Student: The target is a DUF4351 domain-containing protein from Cyanophyceae, possibly just one domain of it: MRLDMAVLRESPWYQEIEQRGIQQGVQQGARQQLIRVLRRRFGEISQEVEARLEGESVEQLENLMDSAIAVSSLNEFVVILFR

The starting binder is a nanobody: QVQLVESGGGLVQAGGSLRLSCAVSGRTPIILAMGWFRQAPGKEREFVAGIEWFSAKTYVADSAKGRFTISRDNAKNSVYLQMDSLKPEDTALYYCAAQINVRTDPLETESDFDYWGQGTQVTVSS

Tutor: All structures and changes in binding here are predictions, not measurements.

Student: Numbering sequentially along each chain, the first variant is Phe54→Leu/Val102→Tyr. The binder's CDR2 Phe54 hydrogen-bonds to target Ser46 and lies against Glu48, Val49, Val78 and Phe82. CDR3 Val102 touches target Asn75 and Glu76. What happens?

Tutor: It ranks far worse than the start, which remains the template. No reliable binding arrangement emerges. Leucine may underfill the hydrophobic patch, or tyrosine may crowd the helix carrying Asn75.

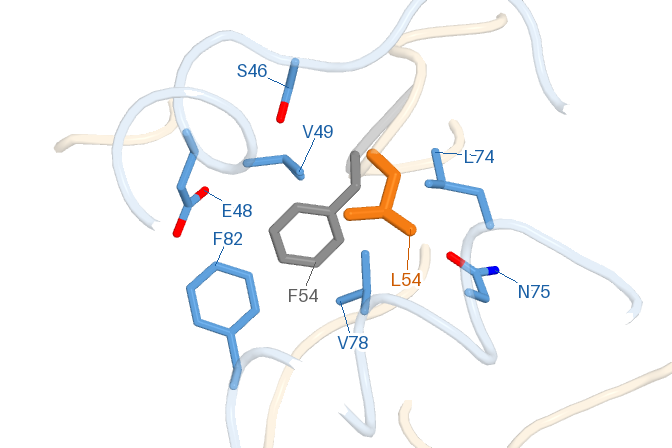
Phe54→Leu overlaid on the earlier pose near target Val49, Val78 and Phe82, with the old side chain gray, the new orange and target residues blue. The close-ups each come from a single predicted structure, whose polar contacts are dashed; only those that persist from model to model count as bonds in the text.

Student: What about Ala56→Asn in CDR2? The alanine only grazes Glu44, in a target loop.

Tutor: Predicted affinity is higher, and this becomes the template. Asn56 hydrogen-bonds to Glu44, so the gain probably comes from an amide reaching a partner that a methyl group cannot engage.

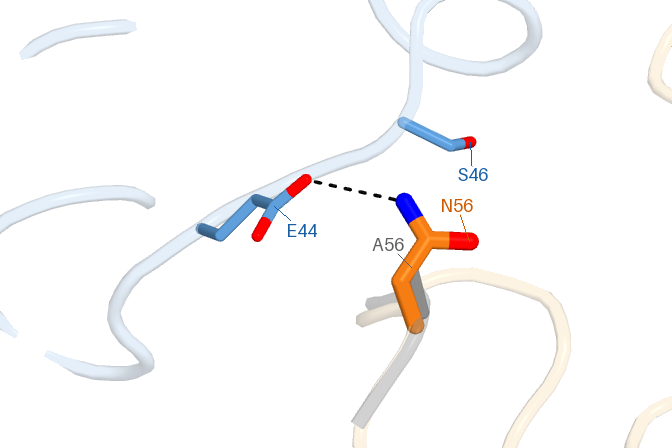
Ala56→Asn beside target Glu44 and Ser46.

Student: Next is Ile30→Leu/Trp53→Phe/Asn56→Ser. CDR1 Ile30 rests on target Phe82, CDR2 Trp53 brushes Ser46 and Glu48, and Asn56 has that hydrogen bond.

Tutor: This ranks better, and all three carry forward. Leu30 covers target Val78 and Val79 as well as Phe82. Phe53 stays peripheral, and Ser56 touches Glu44 without the bond. Broader hydrophobic packing is a plausible reason, though no replacement is isolated.

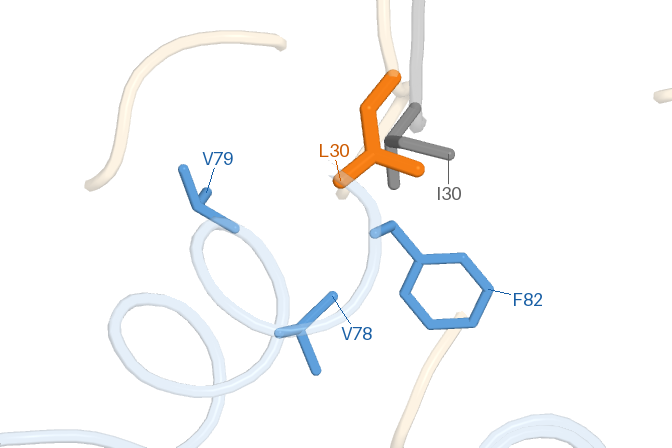
Ile30→Leu with target Val78, Val79 and Phe82.

Student: And Phe54→Ser alone? The phenylalanine pairs backbones with target Ser46 and covers Glu48, Val49, Val78 and Phe82.

Tutor: By the model, it is less likely to bind. Ser54 keeps the pairing, touches target Leu74, and adds hydrogen bonds to Ser46 and Asn75. Binder Glu52 also bonds to Asn75, and Phe53 to Ser46. Yet the ring's packing is gone, and polar contacts apparently cannot repay that loss.

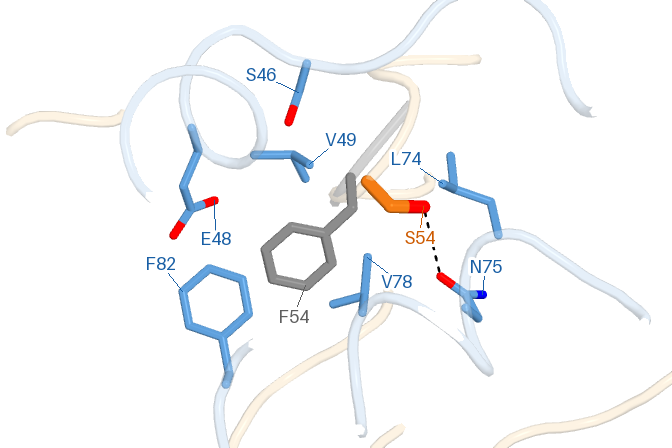
Phe54→Ser among target Ser46, Val49, Leu74, Asn75, Val78 and Phe82.

Student: What does Ser56→Asp do, where the serine leans on target Glu44?

Tutor: The predicted effect is neutral, so the template keeps serine. Asp56 contacts target Ser46 instead, perhaps trading one modest contact for another as it avoids the like-charged glutamate.

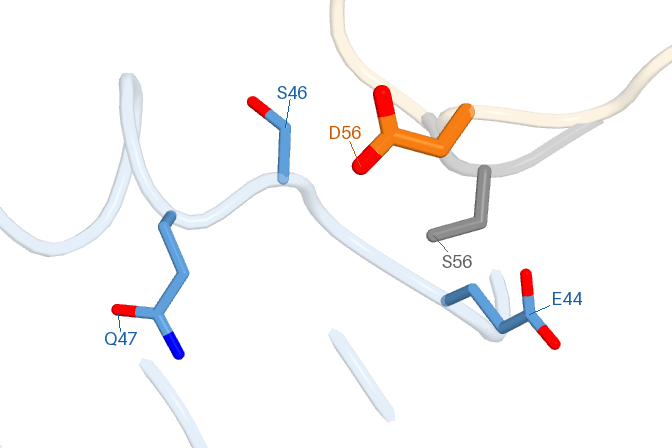
Ser56→Asp near target Glu44, Ser46 and Gln47.

Student: Consider Leu32→His/Phe54→Thr. CDR1 Leu32 sits against target Asn75 and Val79, and Phe54 on the patch around Val78.

Tutor: Predicted affinity is much lower, with no dependable placement of the binder. Both replacements bring polar groups to largely hydrophobic surface, so either could be responsible.

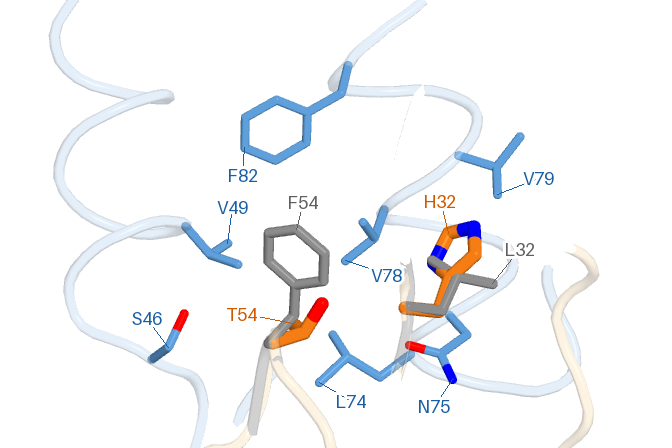
Leu32→His/Phe54→Thr overlaid on the earlier pose near target Asn75, Val78, Val79 and Phe82.

Student: How does Val102→Phe fare? The valine meets target Asn75 and Glu76.

Tutor: It ranks far worse, and the model cannot settle on a complex. This single replacement suggests there is little room for a ring against that helix, which could also explain the earlier Tyr102 variant.

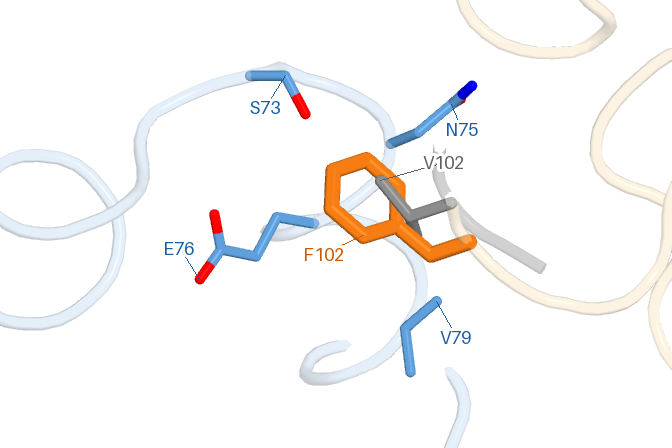
Val102→Phe near target Ser73, Asn75, Glu76 and Val79.

Student: Then Phe54→Leu/Ser56→Asn, changing the ring over target Val49 and Phe82 and the serine against Glu44?

Tutor: The predicted effect is strongly negative, leaving no convincing pose. Asn56 was acceptable in an earlier template, so suspicion falls on Leu54. Being hydrophobic may not suffice without phenylalanine's broad, flat shape.

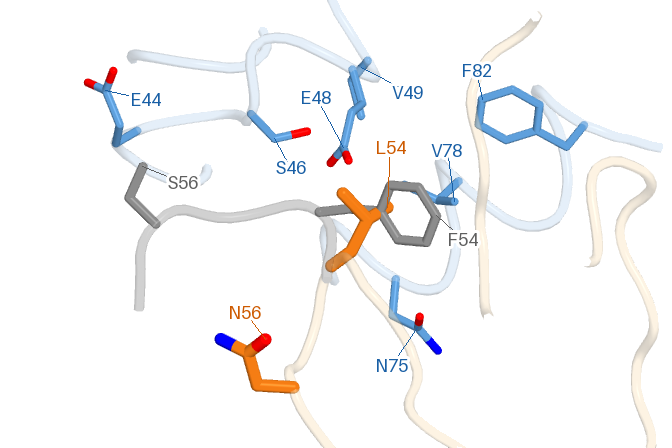
Phe54→Leu/Ser56→Asn near target Glu44, Val49, Val78 and Phe82.

Student: What about Leu32→Tyr/Phe54→Tyr? Leu32 contacts target Asn75 and Val79, while Phe54 lies next door on Val78 and Phe82.

Tutor: That variant is far less likely to bind, by the model. Tyr54 retains phenylalanine's contacts, and Tyr32 adds target Val78, but binder Leu30 loses Val78 and Val79. The larger Tyr32 may displace its neighbor, or Tyr54's hydroxyl may be costly to bury.

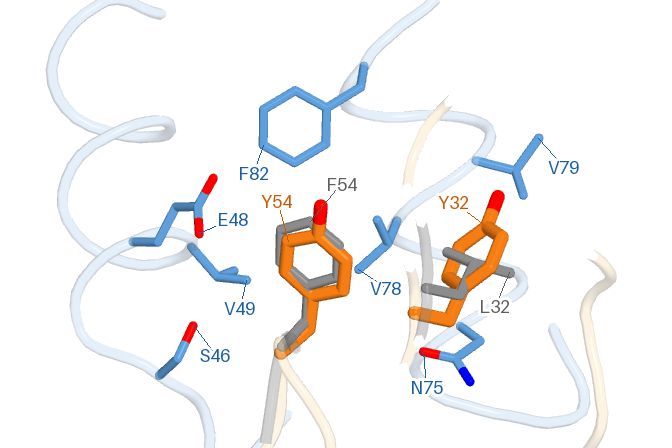
Leu32→Tyr/Phe54→Tyr with target Val49, Asn75, Val78, Val79 and Phe82.

Student: Now Ser55→Leu/Ser56→Tyr, both in CDR2. Ser55 skims target Glu44, Ile45, Ser46 and Leu74, and Ser56 rests on Glu44.

Tutor: The pair ranks better and forms the new template. Leu55 nestles against target Phe42, Ile45 and Leu74. Tyr56 lies along Glu44, Ile45 and Ser46, pairs backbones with Glu44, and hydrogen-bonds to the backbone of Gln47. Together they seem to fill unused hydrophobic space and secure the target loop, though their shares are unknown.

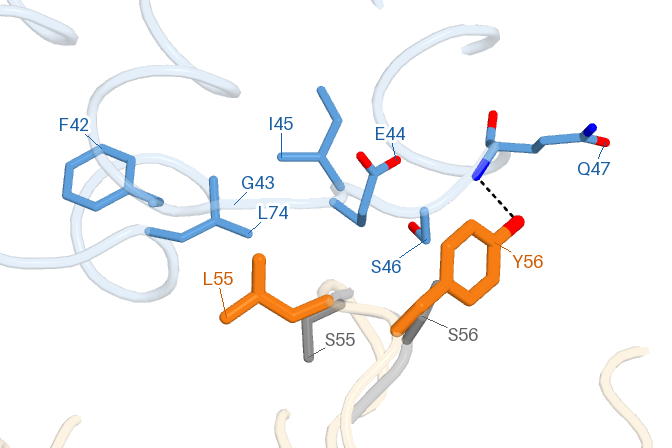
Ser55→Leu/Ser56→Tyr with target Phe42, Glu44, Ile45, Ser46, Gln47 and Leu74.

Student: And Glu52→Ser? This CDR2 glutamate makes only faint contact with target Asn75.

Tutor: Predicted affinity is far lower, and no trustworthy pose remains. That faint contact does not explain it. Glu52 might support the shape of the binder's own loop.

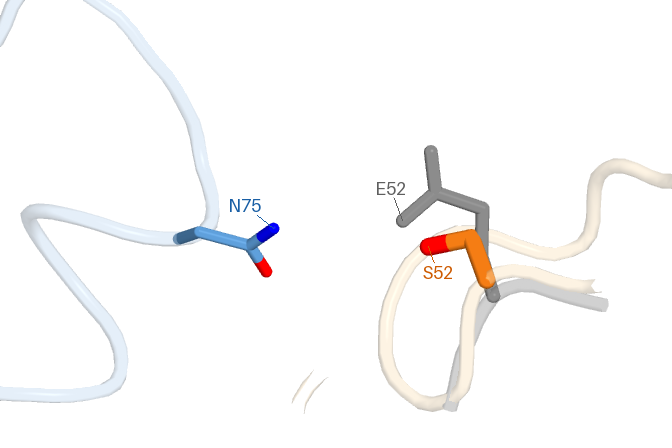
Glu52→Ser near target Asn75.

Student: What follows from Phe53→Leu, where the ring just brushes target Ser46 and Glu48?

Tutor: The predicted effect is sharply negative. Leu53 still grazes Ser46, but binder Tyr56 loses its backbone bond to target Glu44. The ring may help position CDR2 indirectly.

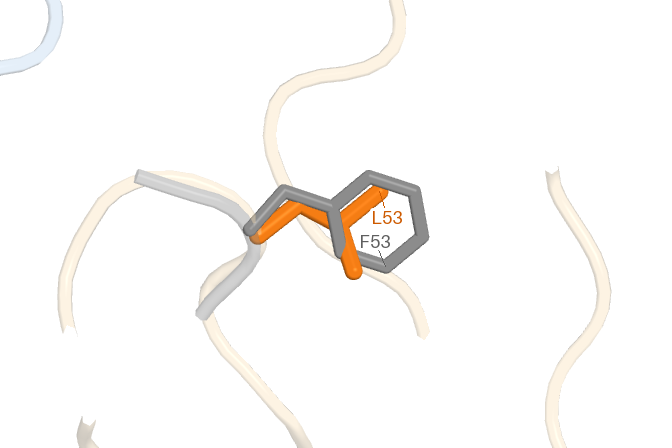
Phe53→Leu, with no target residue close enough to draw.

Student: Take Phe53→Leu/Leu55→Ser/Tyr56→Asn. Phe53 is at the rim, Leu55 contacts target Phe42, Ile45 and Leu74, and Tyr56 bonds to Glu44 and Gln47.

Tutor: It ranks worse than the template. All three new residues merely skim the target, although binder Phe54 gains a hydrogen bond to Ser46. Lost packing and bonds at 55 and 56 probably matter. The drop is smaller than with Leu53 alone, which the contacts do not explain, so that position's role may depend on its neighbors.

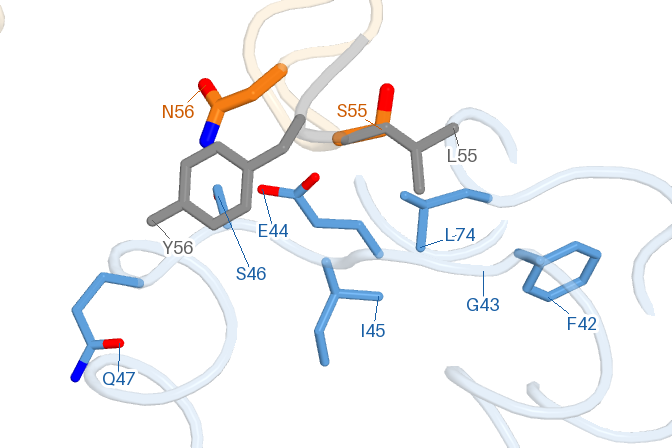
Leu55→Ser/Tyr56→Asn near target Phe42, Glu44, Ile45, Gln47 and Leu74.

Student: How about Leu32→Val/Phe54→Arg? In this template Leu32 touches target Asn75, and Phe54 still covers Glu48, Val49, Val78 and Phe82.

Tutor: By the model, binding is much less likely, with no well-defined complex. Despite nearby Glu48, arginine's charge probably suits this mostly nonpolar patch poorly. The shorter valine may also lose contact.

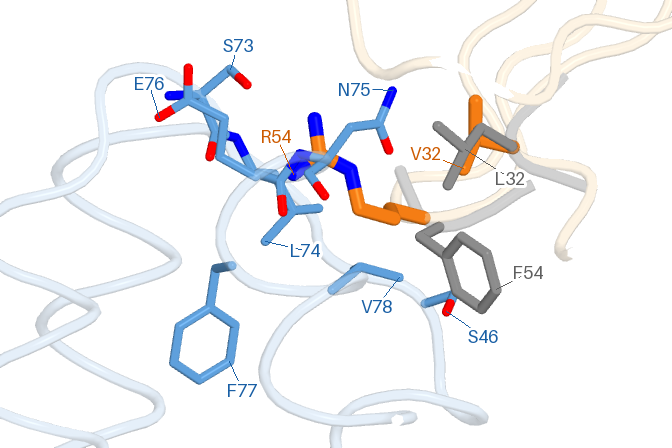
Leu32→Val/Phe54→Arg overlaid on the earlier pose near target Ser46, Leu74, Asn75 and Val78.

Student: And Glu52→Asp/Phe54→His/Leu55→Tyr? The old residues respectively graze target Asn75, cover the Val78 patch, and meet Phe42, Ile45 and Leu74.

Tutor: It ranks far worse, and the binder's placement is uncertain. Aspartate keeps the charge but shortens the reach, histidine offers a smaller, more polar ring, and tyrosine may overfill leucine's space. Their effects cannot be separated.

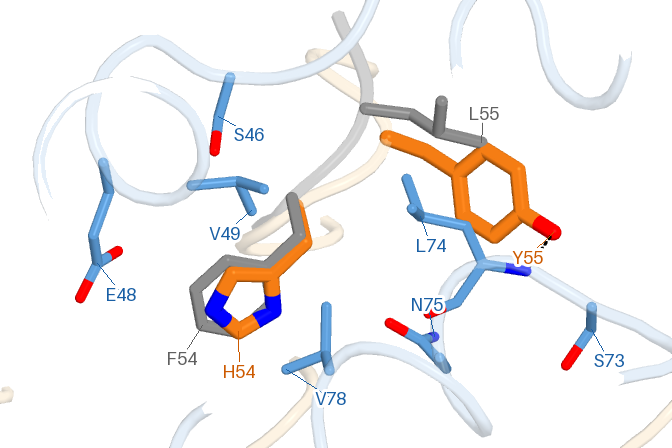
Phe54→His/Leu55→Tyr near target Ser46, Val49, Leu74 and Val78.

Student: What of Glu52→Ser/Phe54→His/Val102→Leu? Glu52 is close to target Asn75, Phe54 lies on Val49, Val78 and Phe82, and Val102 touches Asn75 and Glu76.

Tutor: Predicted affinity is much lower, again without a credible pose. Ser52 alone already had that effect, so this says little about His54 or Leu102.

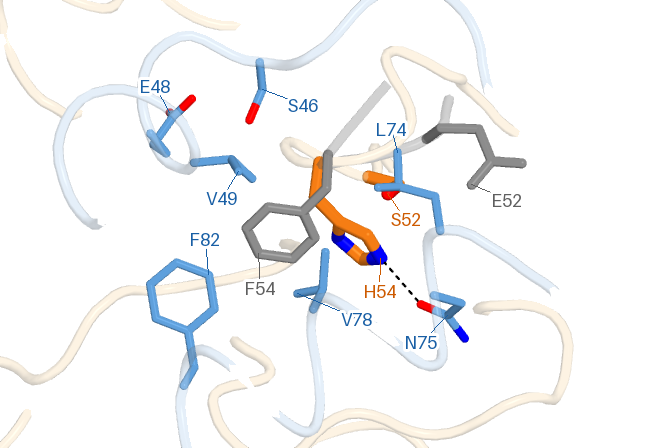
Glu52→Ser/Phe54→His near target Val49, Asn75, Val78 and Phe82.

Student: Which design comes out best overall?

Tutor: The template carrying Ile30→Leu/Trp53→Phe/Ser55→Leu/Ala56→Tyr ranks far better than the start, with moderate confidence in its predicted interface.

Its sequence is: QVQLVESGGGLVQAGGSLRLSCAVSGRTPLILAMGWFRQAPGKEREFVAGIEFFLYKTYVADSAKGRFTISRDNAKNSVYLQMDSLKPEDTALYYCAAQINVRTDPLETESDFDYWGQGTQVTVSS

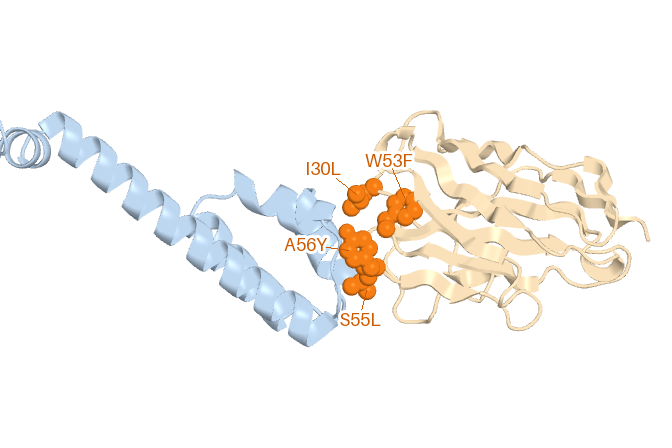
The final complex, with the target pale blue, the binder pale orange and side chains differing from the start as orange spheres.

Student: So what does this target want from a binder?

Tutor: The predictions favor hydrophobic packing on its helices, with backbone hydrogen bonds along its loop. CDR2 carries most of this. Phenylalanine at 54 covers target Val49, Val78 and Phe82 while pairing backbones with Ser46. Leucine at 55 meets Phe42, Ile45 and Leu74, and tyrosine at 56 follows the loop from Glu44 to Gln47.

Around that core, they favor leucines at binder positions 30 and 32 and a compact valine at 102, all against the helix running from target Asn75 to Phe82. The framework's Arg72 adds a salt bridge to target Glu48, though no variant tests it.

They argue against a ring at 102, trading Phe54's packing for hydrogen bonds, and swapping Glu52 or Phe53 for smaller residues just because they hardly touch the target.